# Side-chain swaps in a minibinder against a bis(5'-nucleosyl)-tetraphosphatase

The target was the symmetrical bis(5'-nucleosyl)-tetraphosphatase from Bacillales.

Target sequence: MNWLENREALLERVRAQMHEKRYRHTLGVAESARQLAVQYGEDPDKAELAGFLHDYCKCWPVDVMRDILIRHDLPEDLLSGEKELWHAFAGAIVIQTEMNITDPGIIQAVRYHTTGRPGMTLLEKIVCVADYIEPNRDFPGVKKIRKLAEQDLNQALVTAIGGTIQVLIEKKKTVYPLTLLAYNDLVSGLDA

Starting binder, the first template: MSELQEAFEEMDFDDLLQAFAQFRYAVENDDGSGDSDFSPEDLEEFRELFREFLQEDDGEDDQ

All structures and binding effects described here were computed by a prediction model, not measured in a laboratory.

## D15Q + F46E + F50Y

This mutant was predicted to destabilize the complex greatly and was discarded. In the template, Asp15 formed salt bridges with target Arg22 and Arg137, Phe46 rested on target Phe139 and Pro140, and Phe50 touched target Val167. The mutant had no reliable pose. Losing the charge pairing or placing a carboxylate against nonpolar rings could each have been costly.

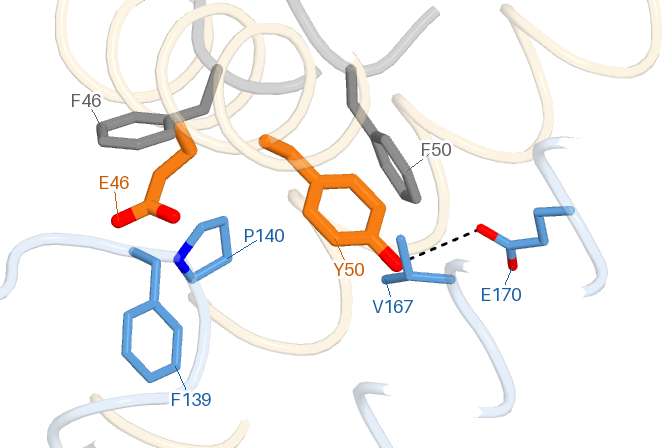
F50Y and F46E with target Phe139, Pro140, Val167 and Glu170; in close-ups, old side chains are gray, new ones orange and target residues blue. Throughout, dashed lines are the polar contacts of just the one model drawn; only those that persist from model to model count as bonds in the text.

## D58P

D58P left the score essentially unchanged, and the template was retained. Binder Asp58, in the C-terminal loop, had paired with target Lys171 and Lys173, whereas the uncharged proline only grazed them. These salt bridges apparently contributed little, as is common for exposed charges on flexible segments.

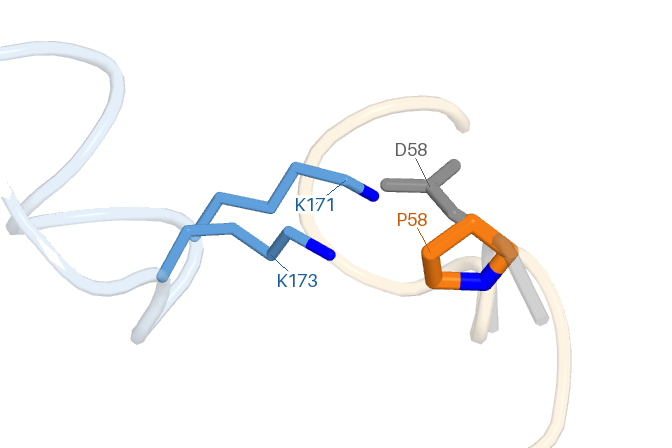
D58P with target Lys171 and Lys173.

## L17Q + F38Y + D58E

Together these swaps were far inferior by the score and were dropped. Binder Gln17 kept leucine's contacts with target Thr164, Val167 and Leu168, but brought a polar amide to a largely nonpolar patch. Binder Tyr38 added hydrogen bonds to target Asp138, while Glu58 exchanged the lysine salt bridges for a potentially repulsive approach to target Glu82. Binder Gln18 also lost its hydrogen bond to target Asp131. The penalty could not be assigned to one swap.

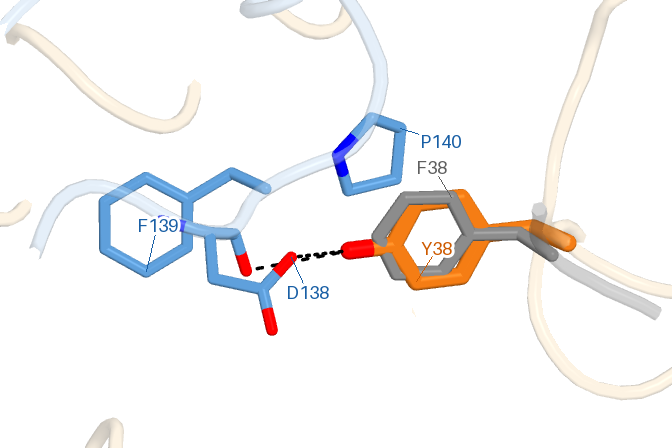
F38Y with target Asp138, Phe139 and Pro140.

## F38W

Predicted stability held steady with F38W, which was not adopted. Tryptophan lay against target Asp138, Phe139 and Pro140 just as phenylalanine had, so this binder loop position seemed to accept a larger ring without profiting from it. Binder Asp58 lost its salt bridge to target Lys171.

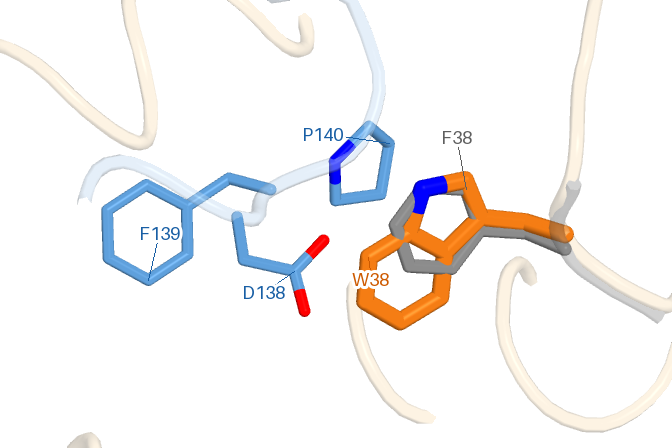
F38W with target Asp138, Phe139 and Pro140.

## F53H + L54V + D58N

A large predicted destabilization ruled this mutant out. In the template's third helix, Phe53 covered target Val167 and Lys171, and Leu54 lay along target Glu170 and Lys171. No dependable pose emerged for the mutant. Since binder Asp58 had already given up its charge harmlessly, the more polar histidine and the shorter, less helix-friendly valine were the likelier causes.

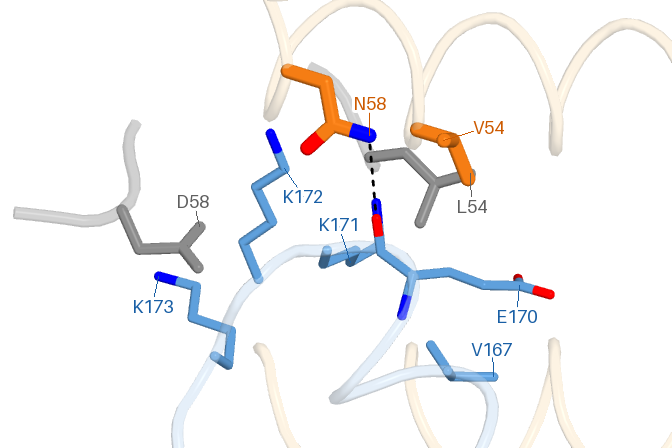
L54V and D58N with target Val167, Glu170 and Lys171 to Lys173.

## E28K

The score was indifferent to E28K, so the template stood. Glu28, in the binder's second helix, had only brushed target Gln166, and lysine found no lasting partner. The position probably lay too far toward the rim for its charge to matter. Binder Asp58 again let go of target Lys171.

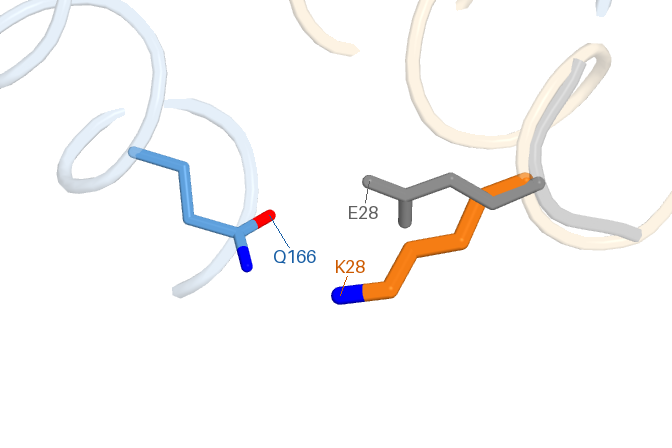
E28K with target Gln166.

## F13I + F23Q + D35M

These swaps were predicted to destabilize the complex severely and were not kept. Binder Phe13 had fitted among target Glu84, Leu168, Lys171 and Lys173. Binder Phe23 had rested on target Pro140, and Asp35 had hydrogen-bonded to the backbone of target Gly141. The mutant could not be placed with confidence, but removing two aromatic rings plausibly weakened two separate anchoring sites.

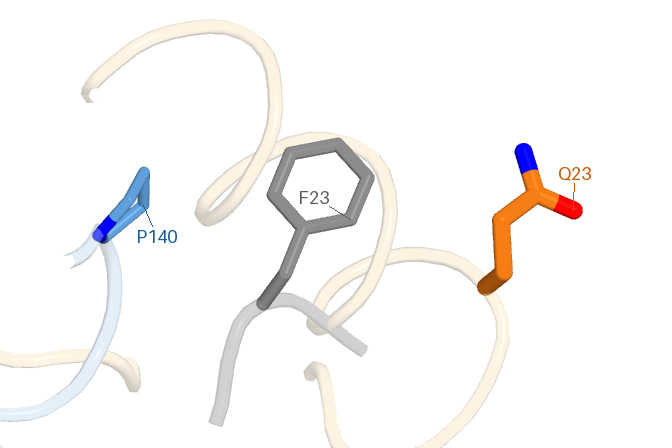
F23Q with target Pro140, the mutant laid onto the template's pose.

## E10L + D35E + L43R

This combination scored about level with the template and was set aside. Binder Leu10 gave up a salt bridge to target Lys21, Arg43 abandoned leucine's contact with target Pro140, and Glu35 traded the Gly141 hydrogen bond for a salt bridge to target Lys147. Among other shifts, binder Leu4 and Asp37 settled against Pro140, while binder Gln18 lost its hydrogen bond to target Asp131. Gains and losses may have cancelled.

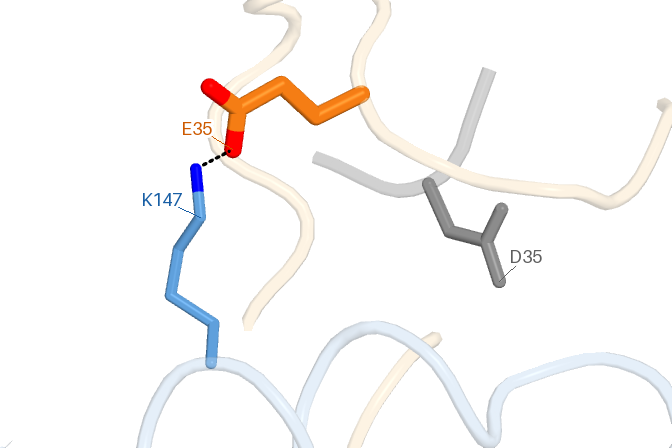
D35E with target Lys147, the old binder laid onto the new pose.

## D14L + Q22A + Y25D

By the score, this mutant was far inferior, and it was rejected. Binder Asp14 had paired with target Lys58. Binder Gln22 had hydrogen-bonded to the backbone of target Tyr132 and nestled against Gly141, Val142 and Ile145, while binder Tyr25 covered target Lys144, Ile145 and Thr159. The mutant's pose was uncertain, though alanine and aspartate would be expected to fill this largely nonpolar region poorly.

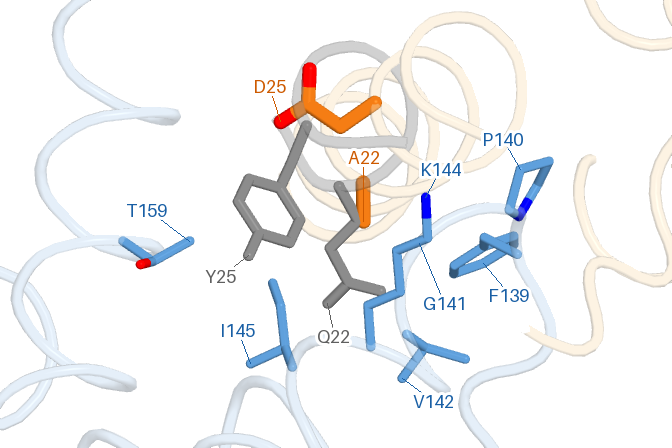
Q22A and Y25D with target Phe139 to Val142, Lys144, Ile145 and Thr159, the mutant laid onto the template's pose.

## E3R

E3R was predicted to stabilize the complex, and this mutant became the template. Glu3, in the binder's first helix, had made no persistent contact, whereas arginine formed a salt bridge with target Asp138. Binder Leu4 also came to rest on target Pro140, and binder Gln22 on target Tyr132. The complementary charge probably helped hold the first helix against the target's loop.

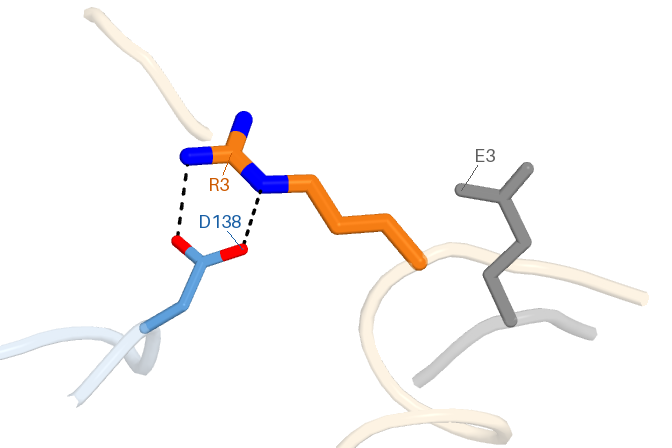
E3R with target Asp138, the old binder laid onto the new pose.

## D14L

Alone, D14L made no appreciable difference to the score and was not carried forward. Leucine lost the salt bridge to target Lys58 but kept contact with target Glu84 and reached Thr114. Binder Gln18 and Arg24 lost their packing against target Asp131 and Gln166, respectively. This tolerance suggested that Q22A, Y25D or both had driven the earlier triple mutant's decline.

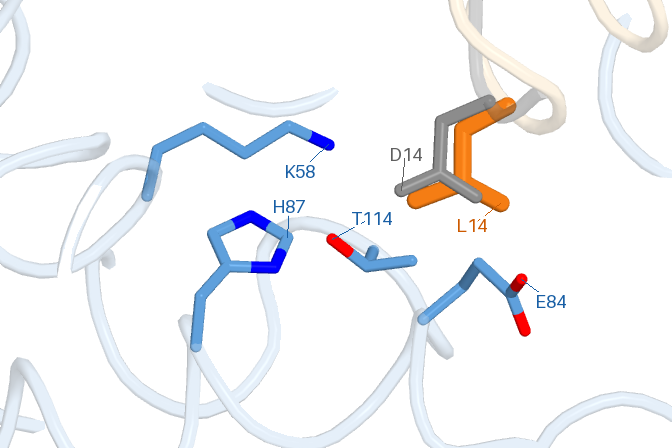
D14L with target Lys58, Glu84, His87 and Thr114.

## F38Y

On its own, F38Y was inferior by the score, and the template kept phenylalanine. Tyrosine still lay on target Phe139 and Pro140 and added hydrogen bonds to Asp138 and the loop backbone. However, binder Leu4 left target Pro140, binder Asp31 lost a salt bridge to target Lys144, and binder Gln18 loosened against target Asp131. Because the bulkier tryptophan had been tolerated in the starting binder, the hydroxyl's bonding demands seemed a likelier cause than size.

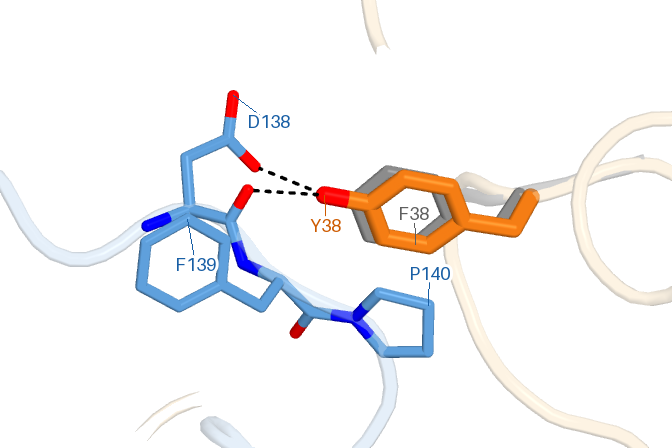
F38Y with target Asp138, Phe139 and Pro140.

## F23P + N29D + F46L

The model predicted a much less stable complex for this mutant, which was discarded. Binder Phe23 and Phe46 had both pressed on target Pro140, with Phe46 also touching Phe139, and the backbone of binder Asn29 had hydrogen-bonded to target Lys144. No trustworthy pose was obtained. Proline may have disrupted the second helix while the target's loop lost two aromatic partners, but neither effect was isolated.

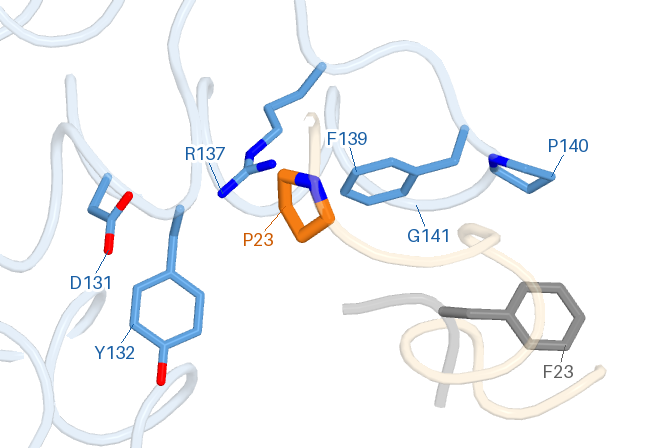
F23P with target Asp131, Tyr132, Arg137 and Phe139 to Gly141, the mutant laid onto the template's pose.

## E56S

With E56S the predicted stability stayed about the same, as did the template. This binder loop residue had hydrogen-bonded to target Lys171 through its backbone, an interaction that needs no particular side chain. Serine preserved it and added a second hydrogen bond to that lysine, without evident benefit.

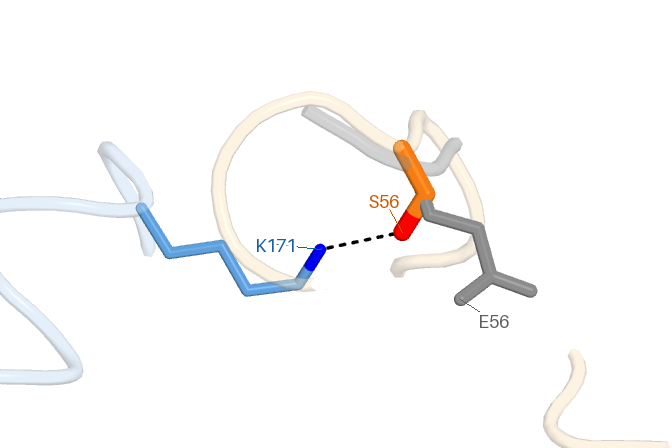
E56S with target Lys171.

## L16K + F50Y + D62N

This mutant was superior by the score and became the template. Binder Tyr50 kept phenylalanine's contact with target Val167 and also packed against and hydrogen-bonded to Glu170. Binder position 16 had no steady target contact before or after, and position 62 still only skimmed target Lys83. Elsewhere, binder Ser36 gained a hydrogen bond to target Lys143.

Tyrosine suited a site where a nonpolar residue adjoined a carboxylate, but the other two swaps also made the acidic binder less negative, so the credit could not be divided. The result did suggest that D15Q or F46E had caused the first mutant's decline.

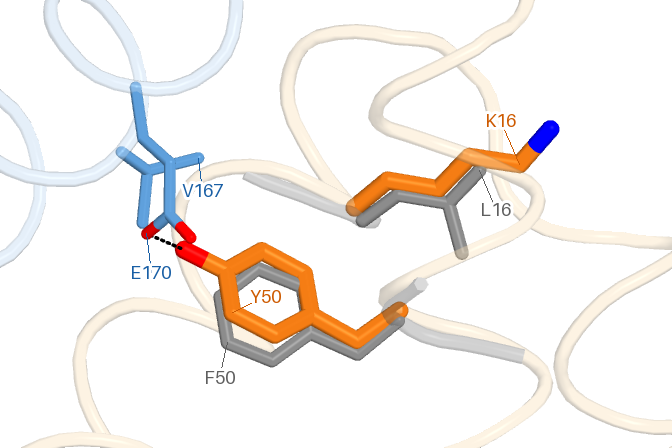
F50Y and L16K with target Val167 and Glu170.

## D37Y

D37Y was predicted to destabilize the complex sharply and was not adopted. Asp37, in a binder loop, had formed a salt bridge with target Lys143, whereas tyrosine made no sustained contact. Binder Ser36 lost its hydrogen bond to the same lysine, and binder Ala21 drew away from target Thr164. Despite a few new contacts elsewhere, the loop had apparently lost an important polar attachment.

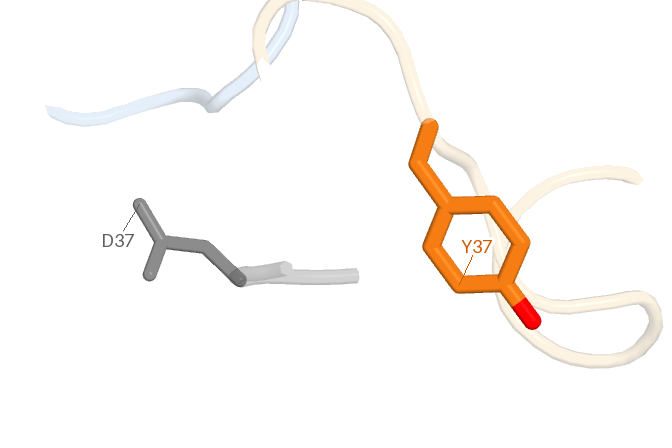
D37Y, the old binder laid onto the new pose, with no target residue close enough to be drawn.

## L4N

The score ranked L4N as inferior, leaving the template in place. Binder Leu4 had rested on target Pro140, but the polar asparagine did not, and the salt bridge from binder Arg3 to target Asp138 disappeared too. Leucine's nonpolar contact probably helped position the neighboring arginine.

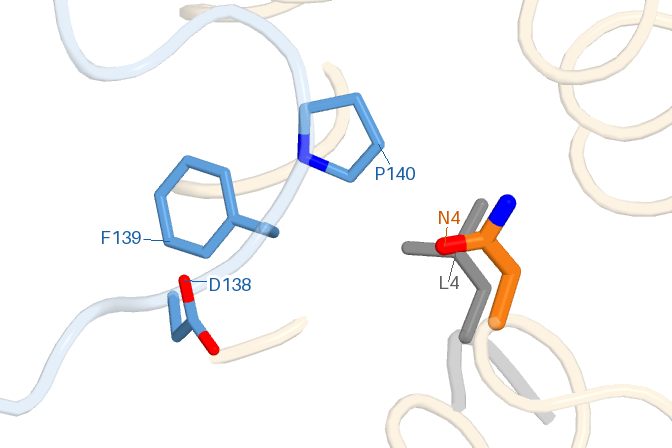
L4N with target Asp138, Phe139 and Pro140.

## What the predictions favored

The best design carried E3R + L16K + F50Y + D62N. It was far superior to the starting binder by the score, and its interface was predicted with confidence.

Final sequence: MSRLQEAFEEMDFDDKLQAFAQFRYAVENDDGSGDSDFSPEDLEEFRELYREFLQEDDGEDNQ

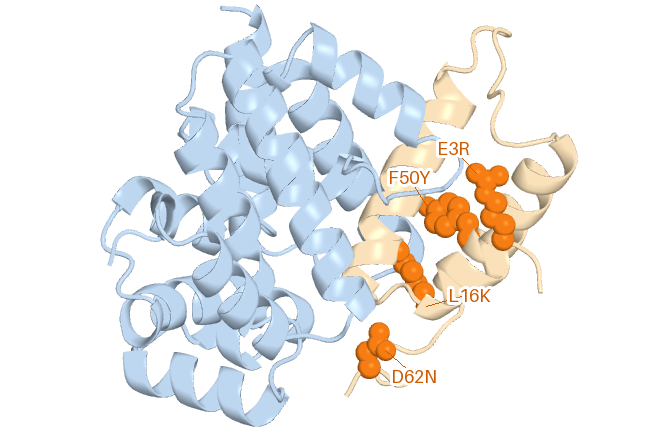
The final complex, with the target pale blue, the binder pale orange and side chains that differ from the start as orange spheres.

The predictions favored nonpolar cover over two target regions. The loop at Phe139 and Pro140 was met by binder Leu4, Phe23, Phe38 and Phe46, and the stretch from Thr164 to Lys171 by binder Phe13, Leu17, Tyr50, Phe53 and Leu54. Between them, binder Gln22 and Tyr25 filled the space beside target Ile145. Most of these positions were changed only in groups, so their individual importance remained an inference.

Around this core, the predictions favored a cation at binder position 3 for target Asp138 and a carboxylate at position 37 for target Lys143. An acid at position 15, facing target Arg22 and Arg137, and a hydroxyl at position 50, facing target Glu170, had less direct support. Binder positions 14, 28, 56 and 58 each tolerated a swap. The changes to avoid, by these predictions, were smaller or more polar side chains on the nonpolar patches, tyrosine at binder positions 37 or 38, and probably proline within the second helix.